Mutations in a minibinder against a ribosomal protein acetyltransferase

The target was [ribosomal protein bS18]-alanine N-acetyltransferase from Mycoplasmatota: MIRLMTTKDIKAVVLLEEEAFSESLGYDFIEKEIKEHPFAYYYVLEENHEIKGYIGLWINDEVGQVVNFLVKKAYQRLGFGKELLTYAMGVFKEHRVGVITLEVRESNHKAISLYESFGFHQSHKRKNYYKDEDALVLLWRD

The starting design was a 74-residue minibinder: SPITREEVRERLERAKKIVEERVRKENTPKLQRVLGFVRWIEKAFNDPKFRTQVSYESIDIFIRFVFFILALMN

A model of the two together, with the target as the first chain:
């Protein structure tokens, strides 16, 4: 089940981030974003009382961004990434978003292929955006 | 090399000046919402709890979204 993230989810999300990236935005930053950010929409995928992944979106008028997207390593290859992104594209559509941007590690070929299957296109690179790697900027247009 | 707090501060000040100038020239509801977002970013940047490398990287992403929005308005 995919649903809005609440403060009760933040500890689990921090643990997912630490497992995947060895670091996290931290409890206080995520809490501020979901409570106070006027454009933020965060969703969790929960099954069997476990948070298996999440996706964070920013929507300002007709412009969107995927700002965070994570599936727990143990549950990768089970279609949860596609399920989360399908849900996110539905949210963007409901808000009449016409342009979406995101950044992804150049080496993350699986994520790039997934985004491209939803109609995202590679636009440009940002040098040294990640600690040890360039980022690809992907765009989606209505 | 990792983005520094000073680099983020400079980018935030540049974004803020551009948005404020555009609002002065033509104050629209869309520009007011962008200005509100810039002010939210500035509040986060100045909060002592968020003086970490991870927070600077995230705040820079917020600033880049502001520039992306501004580019689409041209």
């Amino acid at each position: 089940m995919i649903r809005l993230m609440t403060t009760k989810d933040i500890k689990a999300v921090v643990l997912l981030e630490e497992e995947a990236f060895s670091e996290s935005l931290g409890y206080d930053f995520i809490e501020k974003e979901i409570k106070e950010h006027p454009f933020a929409y965060y969703y969790v995928l929960e099954e069997n009382h476990e948070i298996k992944g999440y996706i964070g979106l920013w929507i300002n008028d007709e412009v969107g961004q995927v700002v965070n997207f994570l599936v727990k390593k143990a549950y990768q290859r089970l279609g949860f990434g596609k399920e989360l992104l399908t849900y996110a594209m539905g949210v963007f559509k409901e808000h009449r978003v016409g342009v979406i941007t995101l950044e992804v590690r150049e080496s993350n070929h699986k994520a790039i292929s997934l985004y491209e299957s939803f109609g995202f296109h590679q636009s440009h690179k940002r040098k040294n955006y990640y600690k040890d790697e360039d980022a690809l900027v992907l765009l989606w247009r209505d | 090399s990792p983005i520094t707090r000073e680099e983020v501060r400079e980018r935030l000040e540049r974004a803020k000046k551009i948005v404020e100038e555009r609002v002065r020239k033509e104050n629209t509801p869309k520009l007011q919402r962008v200005l509100g977002f810039v002010r939210w970013i500035e509040k986060a940047f100045n909060d002592p709890k968020f003086r970490t490398q991870v927070s600077y990287e995230s705040i820079d992403i917020f600033i880049r979204f502001v520039f992306f929005i501004l580019a689409l308005m041209n």

The site on the target combined helical residues around Phe29 and Lys32, a loop carrying His37, Pro38 and Phe39, and strands presenting Trp58, Val63 and Val99. Binder helix 3 laid mostly hydrophobic side chains across Phe29 and the strands, while helix 2 packed against the His37 loop and formed salt bridges to target Asp61 and Glu62.

All structures and binding effects here were computed and would need experimental confirmation. Each mutant of the binder was compared with the template, meaning the best design up to that point.

K30R, in helix 2, had a neutral predicted influence on binding. The lysine had formed a salt bridge with target Glu62. Arginine kept it, added another to Asp61 and hydrogen-bonded to Asn60. Extra polar contacts can be offset by the cost of displacing water, which may be why they brought no gain. The template kept Lys30.

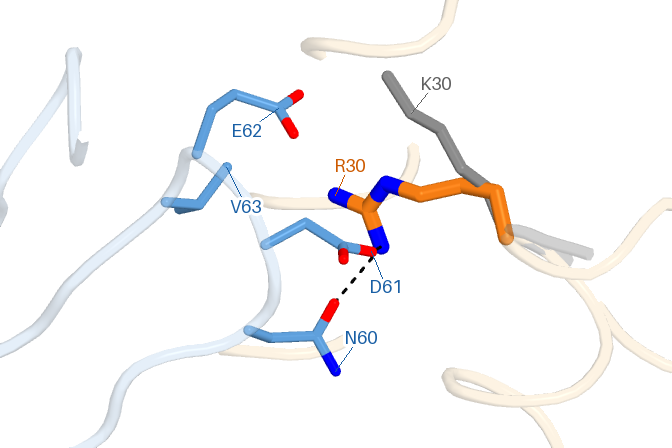
K30R beside target Asn60, Asp61 and Glu62, with the old side chain gray, the new one orange and target residues blue. Only one of the repeated predictions is pictured each time, with dashes for its possible hydrogen bonds; the description keeps to bonds found in a majority of the models.

The S58E mutant was predicted to bind less tightly than the template. The small serine in helix 3 had rested against target Phe29, and the glutamate could not be placed reliably. A longer, charged side chain probably suited that aromatic surface poorly.

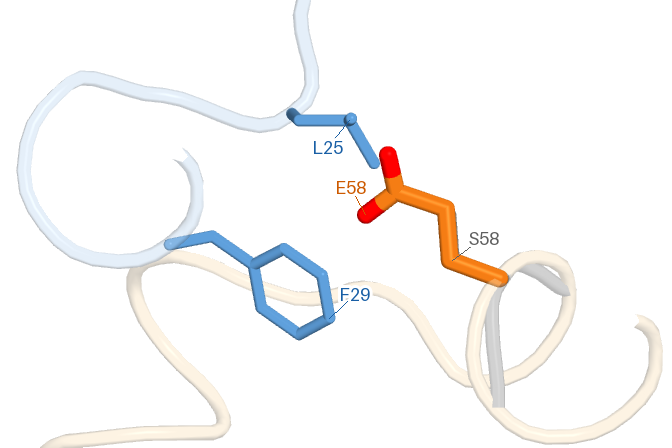
S58E laid onto the template's pose, near target Leu25 and Phe29.

For predicted binding, I61L with F68I was detrimental. In helix 3, Ile61 had packed against target Trp58 and Tyr129, and Phe68 against target Val63, Val99, Thr101 and Leu139. The mutant's arrangement was uncertain. Both replacements were hydrophobic, suggesting that shape or size mattered too, but neither could be blamed alone.

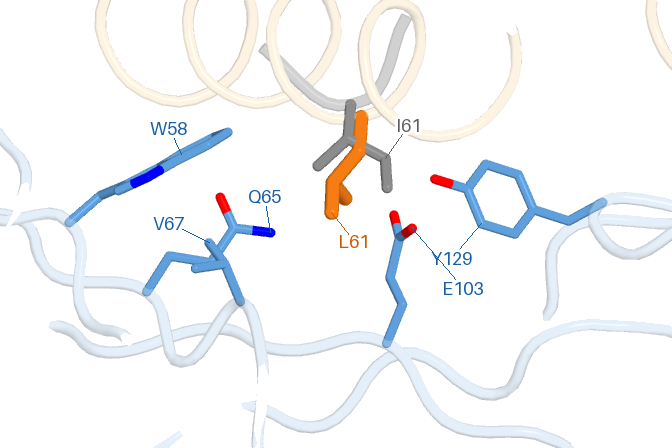
I61L near target Trp58, Gln65 and Tyr129.

R64W, in helix 3, neither favored nor disfavored modelled binding. The arginine had touched target Tyr129 and Arg126, bringing like charges together. Tryptophan removed that pairing and packed against target Thr101, Arg126 and Val137. However, binder Arg11 now approached the same target arginine, so gains and costs may have cancelled. The mutation was not kept.

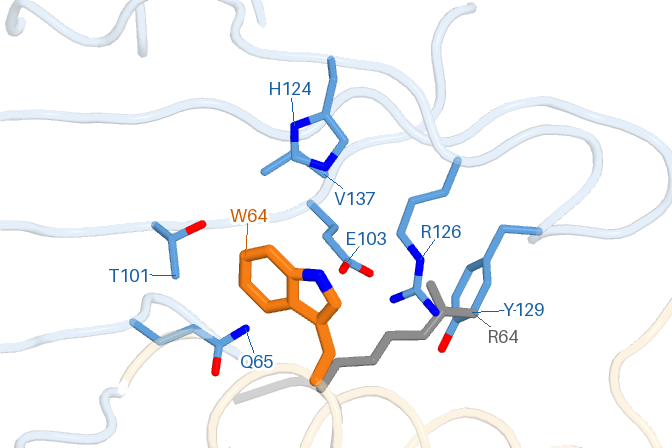
R64W among target Thr101, Arg126, Tyr129 and Val137.

The W40Y mutant was expected to bind more tightly than the template. The tryptophan in helix 2 had lain against target Lys32, His37 and Pro38. Tyrosine preserved those contacts, reached Glu36 and hydrogen-bonded to Glu33. A ring tipped with a hydroxyl apparently suited a patch offering both packing surface and acidic partners. This mutant became the template.

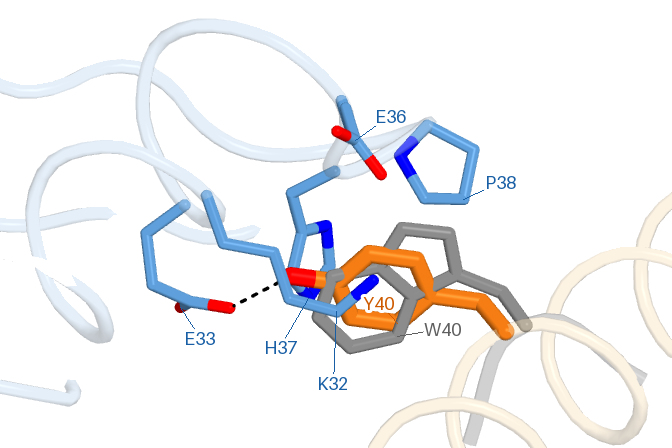
W40Y beside target Lys32, Glu33, Glu36, His37 and Pro38.

For computed binding, F62Y was strongly detrimental. Binder Phe62, in helix 3, had sat against target Phe29, Glu33 and Trp58, and no dependable structure emerged with tyrosine. The only addition was a hydroxyl, which may have lacked room or been buried without a suitable partner.

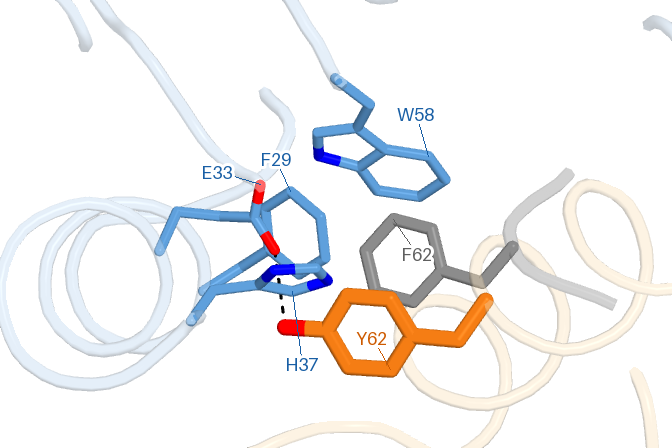
F62Y among target Phe29, Glu33, His37 and Trp58.

I69L, late in helix 3, was predicted to disfavor binding. The isoleucine had touched target Asn60 and Val63, whereas the leucine's placement was unresolved. These side chains are the same size but branch at different carbons, so the fit may have depended on shape.

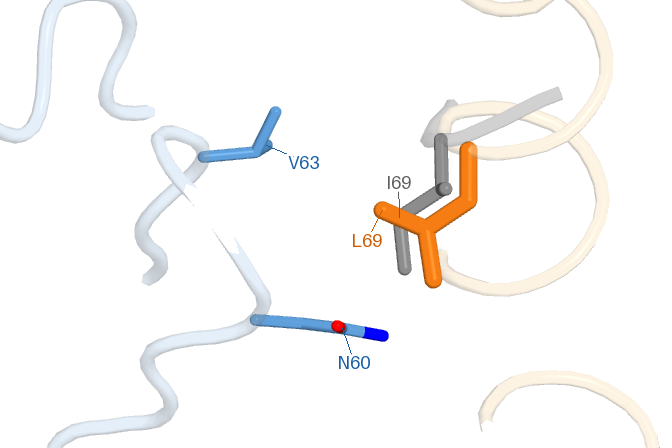
I69L beside target Asn60 and Val63.

The P2E mutant was modelled as binding far less tightly than the template. Pro2 lay in the binder's N-terminal loop without a persistent target contact, and the mutant had no reliable binding arrangement. The contacts did not explain this loss.

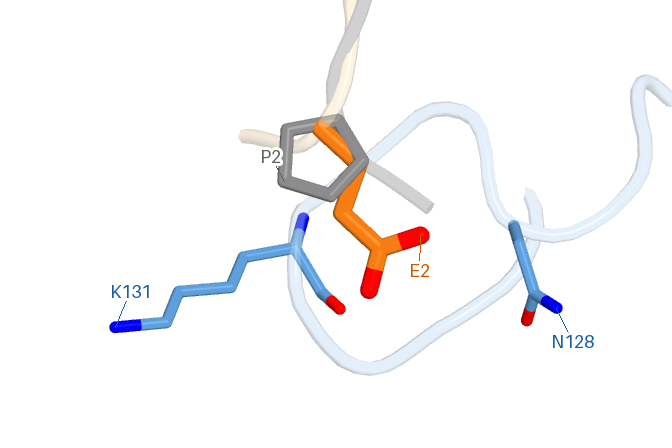
P2E laid onto the template's pose, with target Asn128 and Lys131.

S55F was detrimental to predicted binding. Both the serine and the phenylalanine, in helix 3, touched target Phe29. With the ring present, however, binder Ser58 and Phe62 lost contact with that residue, and binder Ile61 lost target Trp58. The bulky side chain seemed to keep its own contact at the expense of packing farther along the helix.

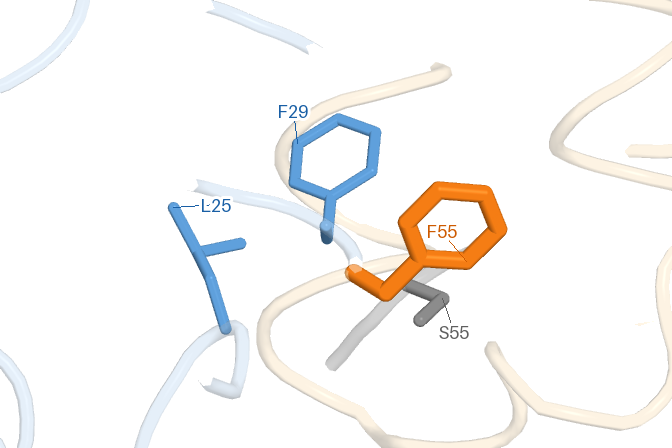
S55F beside target Leu25 and Phe29.

R33T with R64Q strongly disfavored binding in the prediction. Binder Arg33, in helix 2, had formed a salt bridge with target Asp61. In this template, binder Arg64 had one with target Glu103 and a hydrogen bond to Tyr129. The mutant could not be positioned with confidence. Neutral side chains cannot preserve salt bridges, a plausible cause, though each mutation's share was unknown.

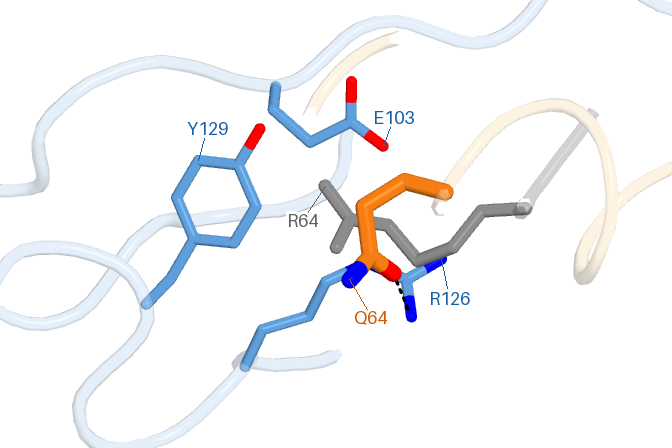
R64Q near target Glu103, Arg126 and Tyr129.

The R33H mutant was predicted to bind far more weakly than the template. Its contacts were uncertain, but histidine is shorter than arginine and mostly uncharged at neutral pH, so it probably could not replace the salt bridge to target Asp61.

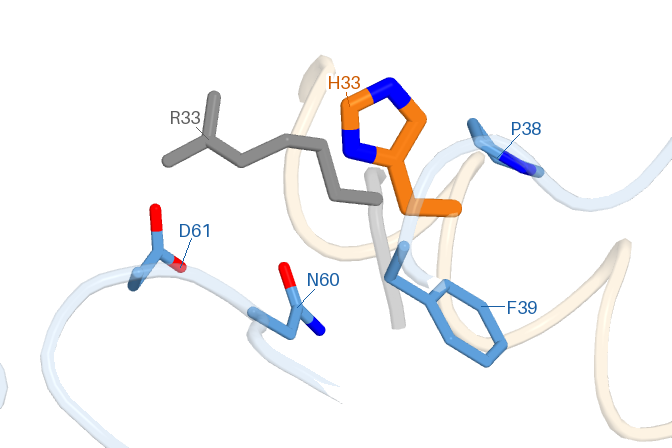
R33H near target Pro38, Phe39, Asn60 and Asp61.

For modelled binding, Y40D with F68A was highly detrimental. The pair removed one ring from the target's His37 patch and another from the strand surface around Val63 and Val99, and gave no trustworthy complex. The new aspartate might also have been repelled by target Glu33 and Glu36, but these effects could not be separated.

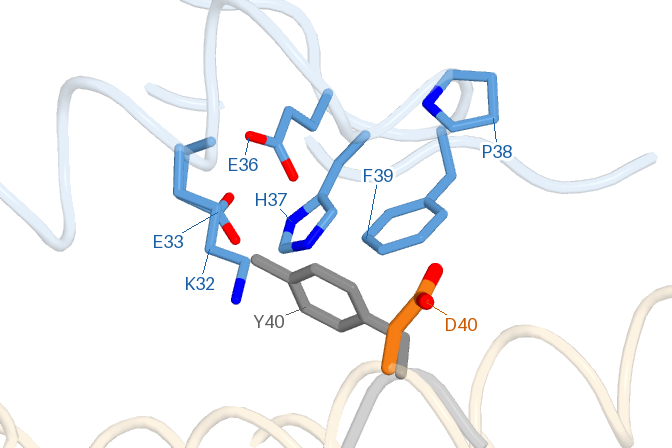
Y40D beside target Lys32, Glu33, Glu36 and His37.

D60E with F62P, both in helix 3, strongly disfavored computed binding. Binder Asp60 had made no lasting target contact, whereas Phe62 had packed against target Phe29, Glu33 and Trp58. Neither replacement could be located reliably. Proline removes the aromatic ring and tends to disrupt helices, making it the likelier cause, although it was not tested alone.

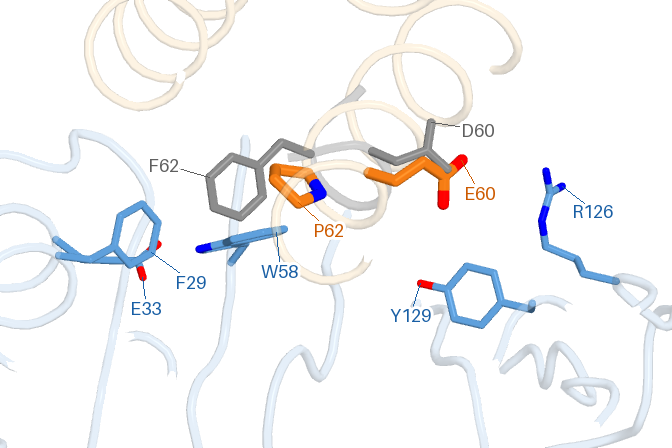
F62P and D60E with target Phe29, Glu33, Trp58, Arg126 and Tyr129.

The S55I mutant was predicted to bind far more tightly than the template. Like serine, isoleucine touched target Phe29, but it offered more nonpolar surface. Binder Ser58 lost its contact with that ring, while binder Phe62 gained one with target His37. Unlike S55F, this mutation left the packing of binder Ile61 and Phe62 intact, suggesting room for a medium-sized hydrophobic group but too little for a ring. S55I joined W40Y in the template.

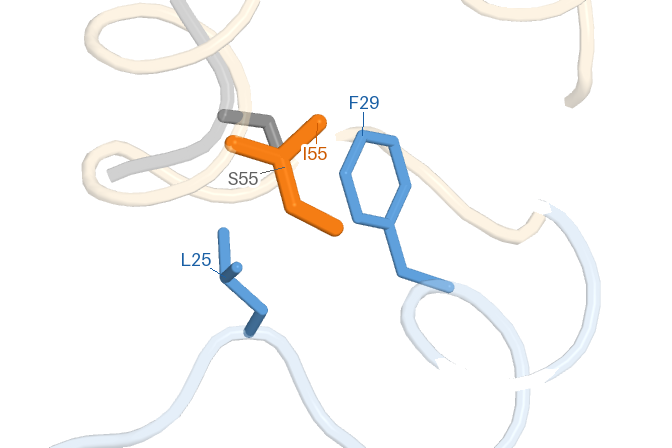
S55I beside target Leu25 and Phe29.

For expected binding, Y40A was severely detrimental. The tyrosine had covered target Lys32, Glu33, Glu36, His37 and Pro38, with a hydrogen bond to Glu33. Alanine merely grazed Lys32 and His37. Binder Ile61, Phe62 and Phe65 also lost contacts, so this ring on helix 2 may have helped seat helix 3.

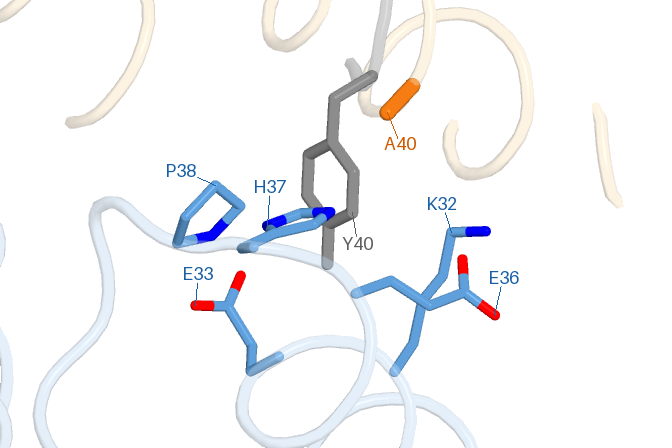
Y40A beside target Lys32, Glu33, Glu36, His37 and Pro38.

F62M, in helix 3, favored predicted binding. Methionine retained the packing against target Phe29 and Trp58 but gave up Glu33 and His37, while binder Lys49 gained contact with target Asp28. A flexible nonpolar chain may have fitted the target's rings better than rigid phenylalanine or the larger, more polar tyrosine. F62M was carried forward.

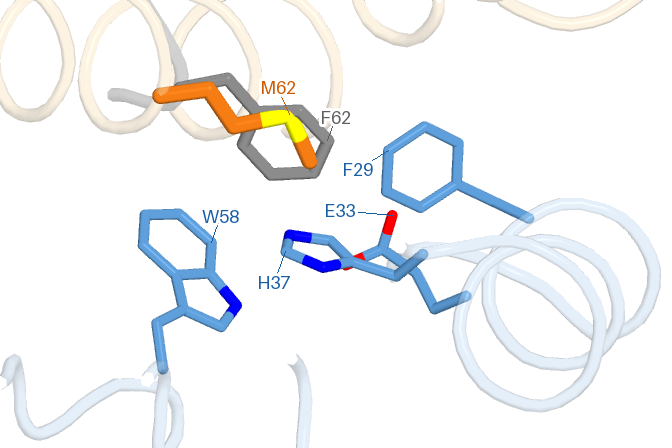
F62M among target Phe29, Glu33, His37 and Trp58.

The R33Y mutant was computed to bind much less tightly than the template. Tyrosine lost the salt bridge to target Asp61 and only brushed Asn60. Binder Lys30 switched from target Glu62 to Asp61, apparently without making up the loss. Together with R33H, this suggested a need for a long, positively charged side chain.

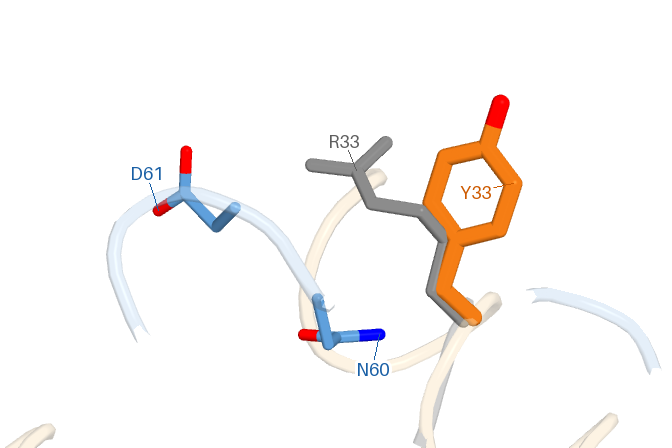
R33Y beside target Asn60 and Asp61.

For predicted binding, F65I was strongly detrimental. The phenylalanine in helix 3 had spanned target Phe39, Trp58, Val63, Gly64, Gln65 and Thr101. Isoleucine reached only Trp58 and Gln65, and binder Phe68 lost target Leu139. Glycine leaves space on a strand's surface, which a broad ring probably covered better than a short, branched chain.

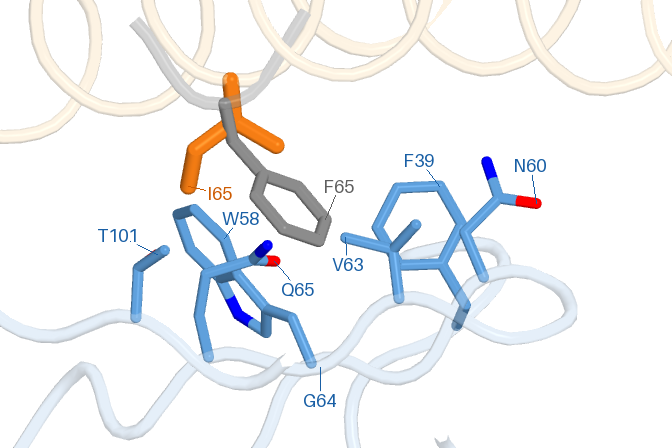
F65I among target Phe39, Trp58, Val63, Gly64, Gln65 and Thr101.

K43S with D60L favored modelled binding. Binder Lys43, in helix 2, had formed a salt bridge with target Glu36 but also sat near the like charge of Lys32. Serine instead hydrogen-bonded to that target lysine. Binder position 60 made no steady target contact as either aspartate or leucine. Relief of repulsion was a plausible explanation, although leucine might also have stabilized helix 3, and neither mutation was tested alone. Both were kept.

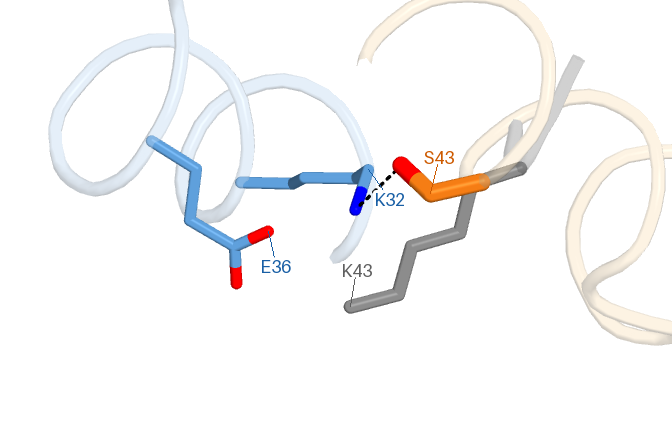
K43S beside target Lys32 and Glu36.

The best design overall carried W40Y, K43S, S55I, D60L and F62M. It ranked far above the start in predicted binding, and its interface was modelled with confidence.

Its sequence was: SPITREEVRERLERAKKIVEERVRKENTPKLQRVLGFVRYIESAFNDPKFRTQVIYESILIMIRFVFFILALMN

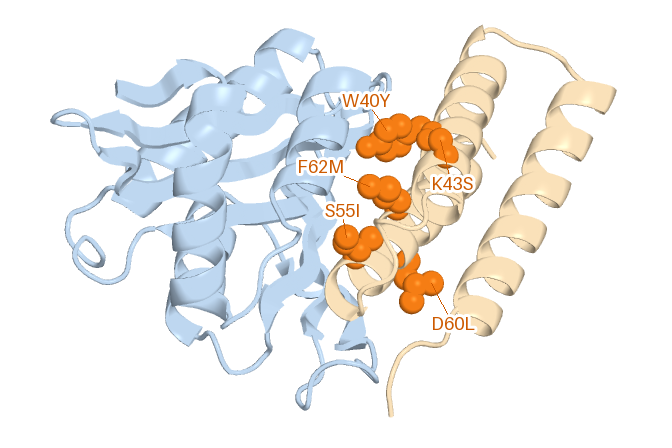
The final complex, with the target pale blue, the binder pale orange and side chains that differ from the start as orange spheres.

Taken together, the predictions favored a closely fitted hydrophobic face on binder helix 3: a medium-sized isoleucine at 55 against target Phe29, a flexible methionine at 62 against target Phe29 and Trp58, and a broad phenylalanine at 65 over the strands. They also favored keeping binder Ile69 and, on evidence from paired mutations only, Ile61 and Phe68. On helix 2, they favored arginine at 33 for target Asp61, and tyrosine at 40 to combine packing with a hydrogen bond to target Glu33. Serine at 43, beside target Lys32, was favored in company with leucine at 60, while binder positions 30 and 64 tolerated arginine and tryptophan respectively.

The predictions argued against a bulky ring at binder position 55, glutamate at 58, tyrosine and probably proline at 62, shrinking the side chain to alanine at 40 or isoleucine at 65, and removing the positive charge at 33. They also disfavored glutamate in place of binder Pro2, for reasons the contacts did not reveal.